# Minibinder substitutions against a Colwelliaceae GAF domain-containing protein

Target, a GAF domain-containing protein from Colwelliaceae: MDNIVSSLSIALSNPRLTLHNKLVKLCHAIDKAIPSCNRVSIWLFSDDYCEMTSLMCIDETNTISAGEELFSDTYSDYFDHILNNQFLVSSDAKNCDIAKCFNLGYFDIYDIHSLLDITFEHDFKPLGIICCERTGNKTEWTEKDLNQLKRIASITSTFLADNVSKTYSKIDKSSLIEKLS

Starting minibinder: PTPLERAIAYYLQGDYENALRYLKRGMEEEPELAGYALLFYAAIKSGDPEFMREALEELQEAIAAS

All structures and binding changes described here were computational predictions, and none was measured.

## The contact face of binder helices 3 and 4

Round 1, L38V+F51E, was predicted to impair binding severely relative to the starting design, which remained the current lead. Binder Leu38, on helix 3, had rested against target Ser9, Ser13, Thr158 and Phe159, while Phe51, on helix 4, covered target Val5 and Arg151. The variant had no reliable bound structure. Shortening one hydrophobic side chain and replacing another with a charged one probably removed too much nonpolar surface.

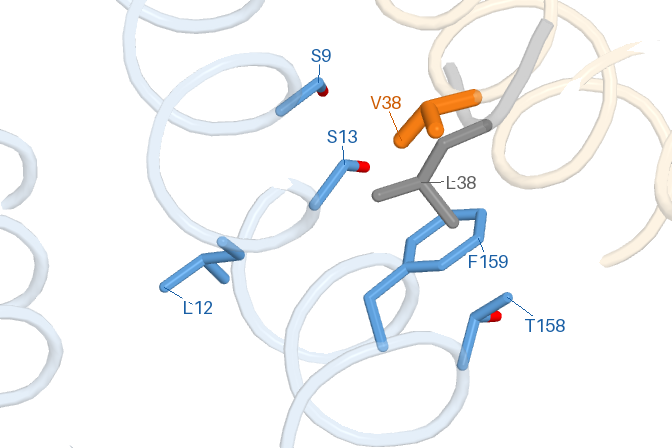
L38V beside target Ser9, Ser13, Thr158 and Phe159, with the old side chain gray, the new one orange and target residues blue. In every panel, a dashed line is a polar contact in that particular model; the text follows the consensus of the predictions, so the two can differ.

In round 2, E50Y+E58Y ranked far lower. On binder helix 4, Glu50 had only grazed target Arg151, and Glu58 had hydrogen-bonded to target Ser6 while lying near the like-charged Asp2. Any relief of that repulsion was not enough, as the variant could not be placed with confidence. The two bulky rings may have fitted poorly.

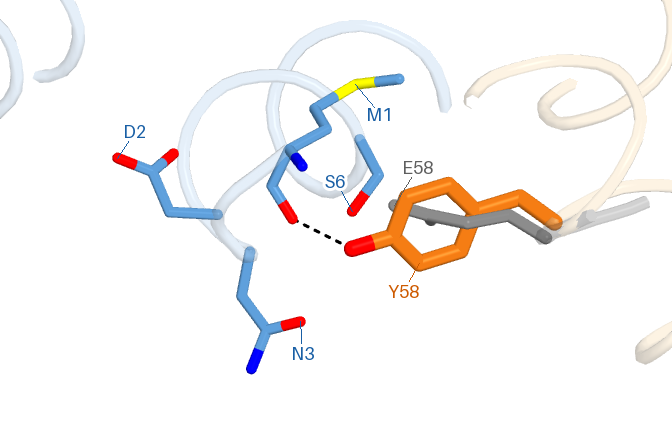
E58Y with target Met1, Asp2, Asn3 and Ser6.

E54P, alone in round 3, was strongly disfavored by the calculation. Binder Glu54 had formed a salt bridge with target Arg151, and no dependable complex emerged without it. Proline both removes the charge and disrupts helical hydrogen bonding, so either effect could have been responsible.

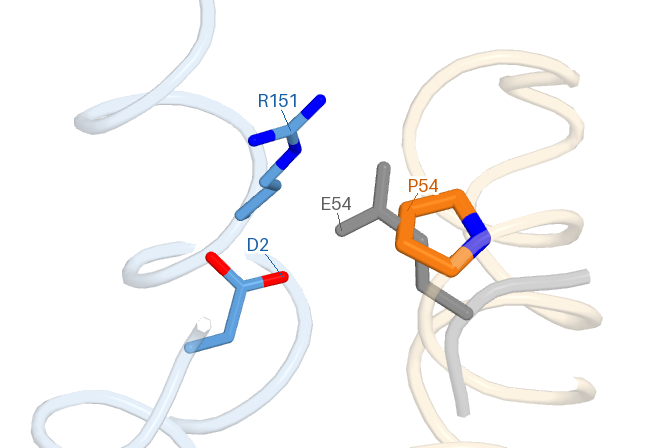
E54P with target Asp2 and Arg151.

## The edge near target Thr158

Round 4 introduced A9E+Y41W, and predicted affinity increased. Binder Trp41 lay against target Thr158, as the tyrosine had, while position 9 on binder helix 1 made no lasting target contact before or after. Elsewhere, binder Glu54 gained contact with target Met1, and binder Leu38 lost Thr158. The larger ring may have adjusted how the binder sat, but neither substitution was tested alone. Both entered the current lead.

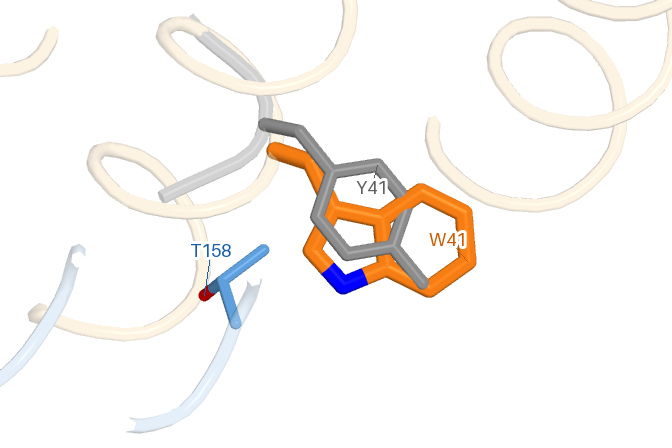
Y41W beside target Thr158.

With E32R+W41H in round 5, predicted binding was essentially unchanged, and the current lead was kept. Binder loop position 32 had no persistent target contact as either glutamate or arginine. The smaller His41 only brushed target Thr158, suggesting that a large ring was not essential there.

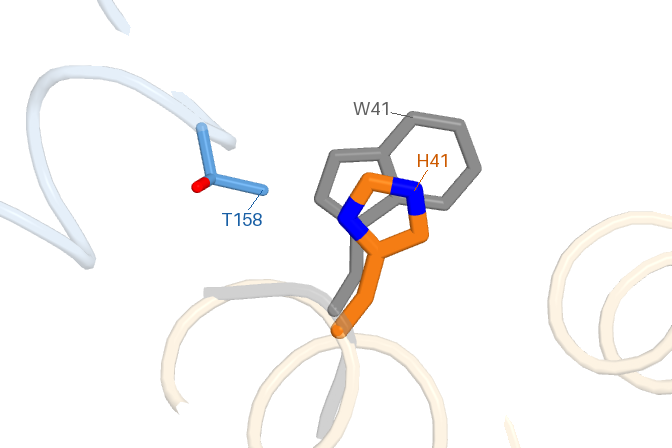
W41H beside target Thr158.

Round 6, L33N+W41H, was predicted to improve binding. This time binder His41 kept full contact with target Thr158, and binder Leu38 gained contacts with target Ser9 and Leu12. Loop residue 33 did not engage the target in either form. Because W41H had also appeared in the neutral round 5, the difference seemed to lie with the accompanying loop substitution, perhaps through the positioning of helix 3. L33N+W41H was carried forward.

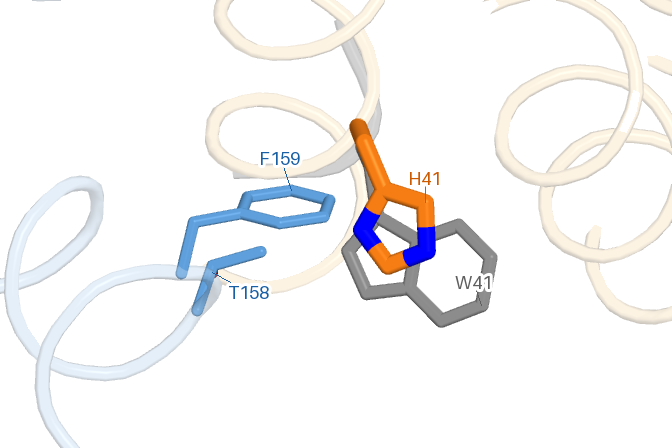
W41H with target Thr158 and Phe159.

## The ends of helix 3 and the face of helix 4

A34P+E54L ranked far below the current lead in round 7. Binder Ala34, at the start of helix 3, had made only marginal contact with target Ser13. Glu54 had lain against target Met1 and paired with Arg151, a charge interaction that leucine cannot supply. No trustworthy arrangement was found, consistent with a need for the salt bridge, although the proline may also have contributed.

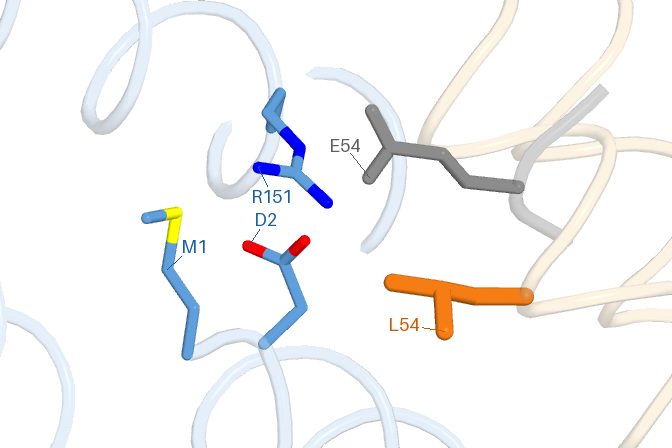
E54L with target Met1, Asp2 and Arg151.

In round 8, K45H caused a large decrease in predicted affinity. Binder Lys45, late in helix 3, had scarcely reached target Thr158, yet the variant had no well-defined binding mode. That slight contact did not explain the size of the loss.

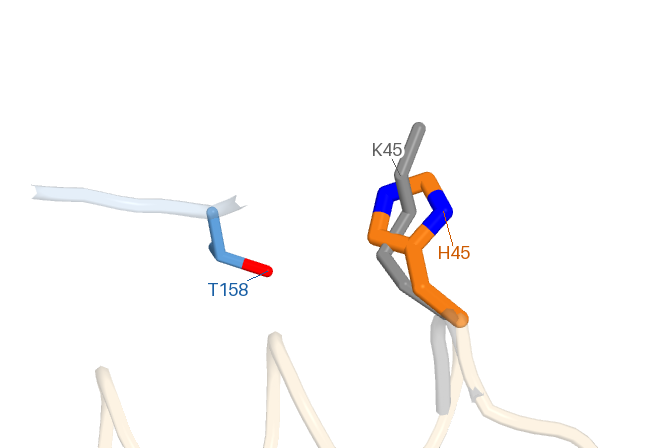
K45H near target Thr158, with the variant overlaid on the earlier design's pose.

The calculation strongly disfavored F51A+E58K in round 9. Binder Phe51 had been seated against target Met1 and Arg151, and Glu58 also lay against Met1 by this stage. The variant's placement was unreliable. Alanine offers little of the ring's packing surface, a plausible cause, but its effect could not be separated from the charge reversal at position 58.

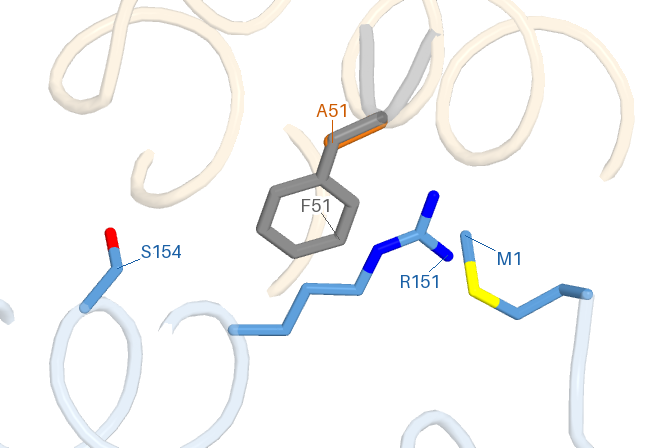
F51A with target Met1, Arg151 and Ser154, overlaid on the earlier design's pose.

## The middle of helix 3 and its neighbors

Round 10, L38K+A42G, was predicted to impair binding greatly. Binder Leu38 had spanned target Ser9, Leu12, Ser13, Thr158 and Phe159. Binder Ala42 had nestled against target Ser154 and Ile155, with its backbone hydrogen-bonded to Ser154. No credible complex remained. Lysine would bring a charge into a partly hydrophobic patch, while glycine would remove a methyl group and loosen the helix.

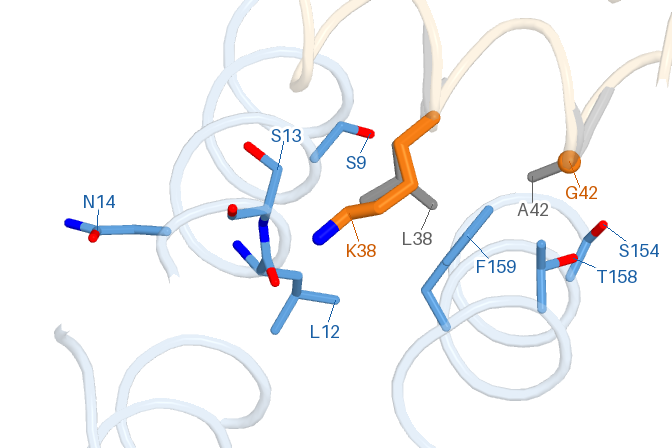
L38K+A42G with target Ser9, Leu12, Ser13, Ser154, Thr158 and Phe159, overlaid on the earlier design's pose.

Y36L ranked much lower in round 11. Binder Tyr36 had leaned on target Ile10, and the leucine variant could not be positioned reliably. Since this was the only substitution, hydrophobicity alone appeared insufficient at position 36. The ring's reach or flat shape may have mattered.

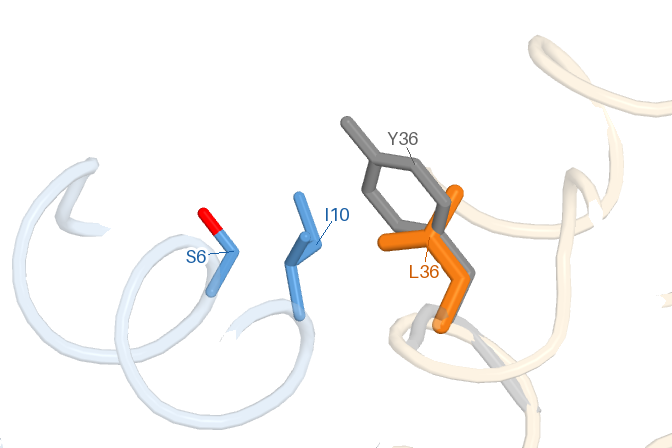
Y36L with target Ser6 and Ile10, overlaid on the earlier design's pose.

Predicted affinity fell sharply with L39Y+E54R in round 12. Binder Leu39 had contacted target Met1, Ser6 and Ser9, but the binder now adopted a different pose, with Tyr39 against target Leu19 and Thr167. Binder Arg54 held no stable target contact, having lost both Met1 and the Arg151 salt bridge. Repulsion between the arginines, crowding by tyrosine, or both could have displaced the binder.

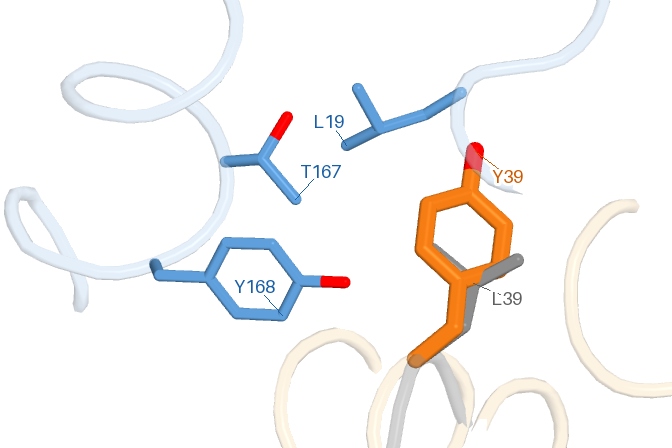
L39Y with target Leu19, Thr167 and Tyr168, with the old binder overlaid on the new pose.

Round 13 tested A42V+A55V, which was heavily disfavored by the calculation. Binder Ala42 had sat close against target Ser154 and Ile155, whereas Ala55 on helix 4 had only skimmed target Met1. The bound arrangement became uncertain. Valine is bulkier than alanine and less suited to helices, so it may have crowded the Ser154 backbone hydrogen bond or unsettled either helix.

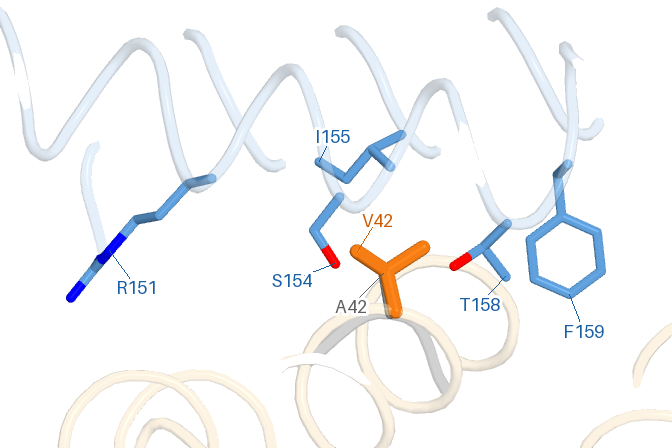
A42V with target Arg151, Ser154, Ile155, Thr158 and Phe159, overlaid on the earlier design's pose.

L38A+L39Y, in round 14, also ranked far lower. Together, the two binder leucines had covered the target surface from Met1 and Ser6 across Ser9 to Phe159. No convincing complex formed with one shrunk and the other enlarged, suggesting that added bulk at position 39 could not make up for lost packing at 38.

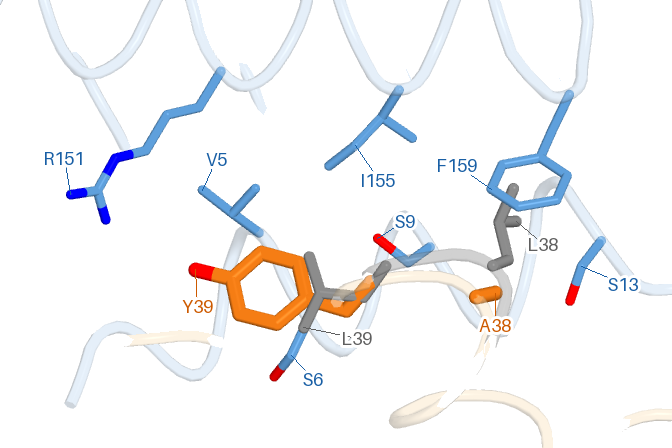
L38A+L39Y with target Val5, Ser6, Ser9, Ser13, Arg151, Ile155 and Phe159.

## The binder's N-terminus

In round 15, P1M was predicted to improve binding greatly. Neither proline nor methionine at the binder's first position made a sustained target contact, and binder Leu38 lost its contacts with target Leu12 and Ser13. The interface contacts therefore did not account for the gain. P1M became part of the current lead.

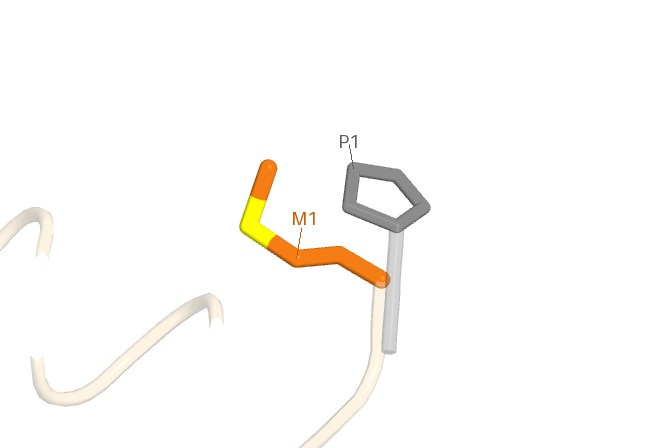
P1M on the binder, with no target residue near enough to be shown.

## Side-chain shape along helix 3

Round 16, A34D+A42L, brought a steep decrease in predicted affinity. Binder Ala34 had been at the fringe of target Ser13, while Ala42 held its close contacts with target Ser154 and Ile155. The variant lacked a dependable bound structure. Leucine probably needed more room than position 42 offered, though the new charge at 34 remained another possible cause.

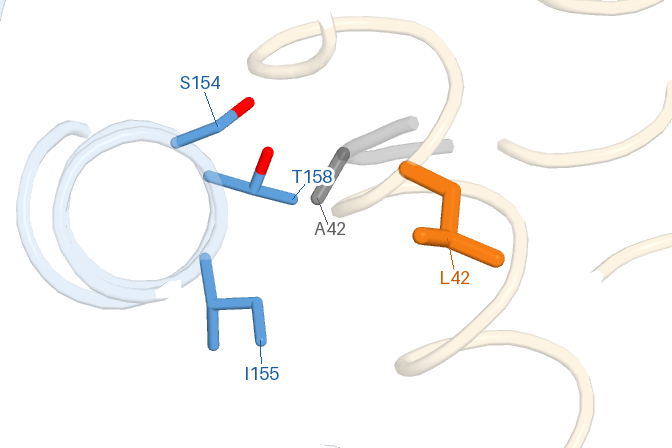
A42L with target Ser154, Ile155 and Thr158, overlaid on the earlier design's pose.

L38I ranked lower in round 17. Binder Leu38 had bridged target Ser9 and Thr158, whereas Ile38 met only Ser13. The two side chains are equal in size and similarly hydrophobic, so the loss pointed to shape. Branching closer to the backbone apparently kept isoleucine from reaching both target helices.

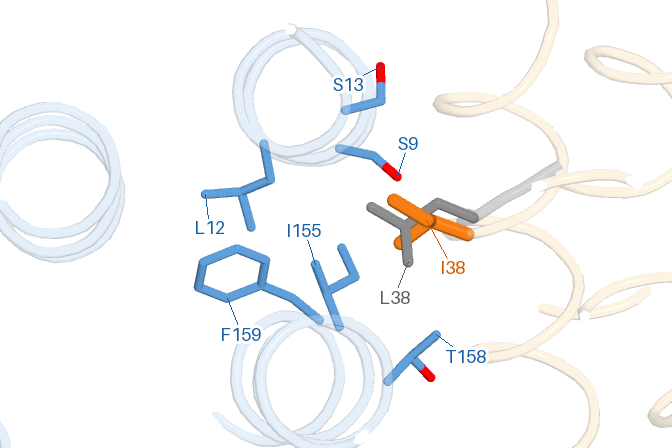
L38I with target Ser9, Leu12, Ser13, Ile155, Thr158 and Phe159.

In round 18, A43L+E58V was predicted to impair binding severely. Binder Ala43 had been in faint contact with target Ser154, and Glu58 on helix 4 had rested against target Met1. The variant could not be seated with any certainty. Leucine may have crowded helix 3, or valine may have been too short to replace the glutamate.

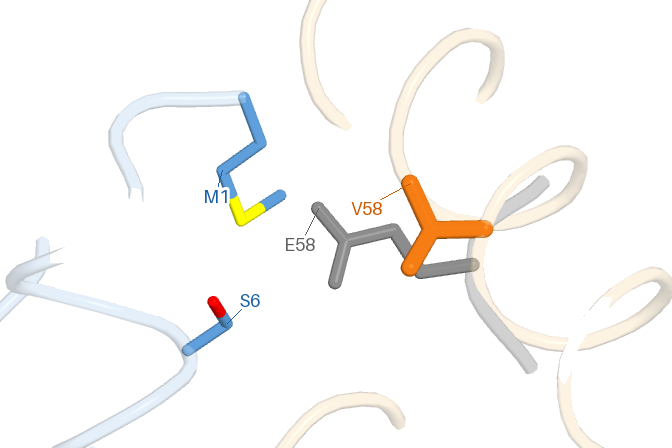
E58V with target Met1 and Ser6, overlaid on the earlier design's pose.

## What the predictions favor at this target

The best design was the lead from round 15, carrying P1M+A9E+L33N+Y41H relative to the start. It ranked far above the starting design and had a confidently predicted interface.

Final minibinder: MTPLERAIEYYLQGDYENALRYLKRGMEEEPENAGYALLFHAAIKSGDPEFMREALEELQEAIAAS

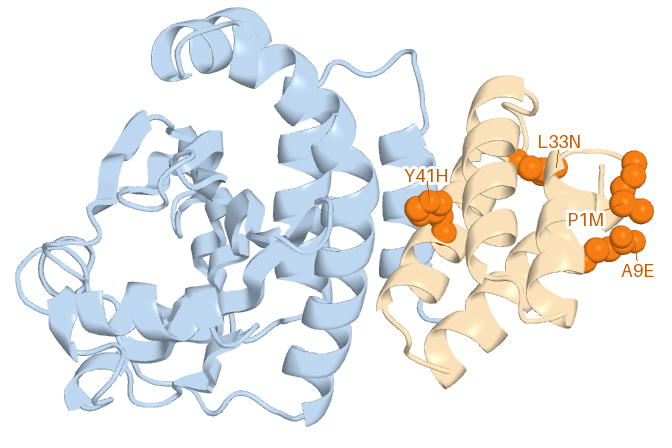
The final complex, with the target pale blue, the binder pale orange and side chains that differ from the start as orange spheres.

The predictions favored a binder helix laid across two target helices, one bearing Val5, Ser6, Ser9, Ile10 and Ser13, the other Arg151, Ser154, Ile155 and Thr158. On binder helix 3, they favored tyrosine at 36 against Ile10, leucine at 38 between Ser9 and Thr158, and leucine at 39 against Met1, Ser6, Ser9 and Ile155. Binder Gly35 and Ala42 made backbone hydrogen bonds to target Ser13 and Ser154, and alanine appeared to be the best fit among the residues tried at 42. Binder position 41, beside Thr158, accepted tyrosine, tryptophan or histidine.

On binder helix 4, the calculation favored keeping aromatic Phe51 against target Met1, Val5 and Arg151, acidic Glu54 paired with Arg151, and Glu58 beside Met1. The evidence for binder positions 39, 42, 51 and 58 came only from paired substitutions, so their individual requirements were less certain.

The predictions argued against changing the size or branching of the binder's two interface leucines, adding bulk at 42, removing the acid at 54, or making the Y36L or K45H substitutions. Every predicted gain left those positions intact and included a substitution outside the contact face.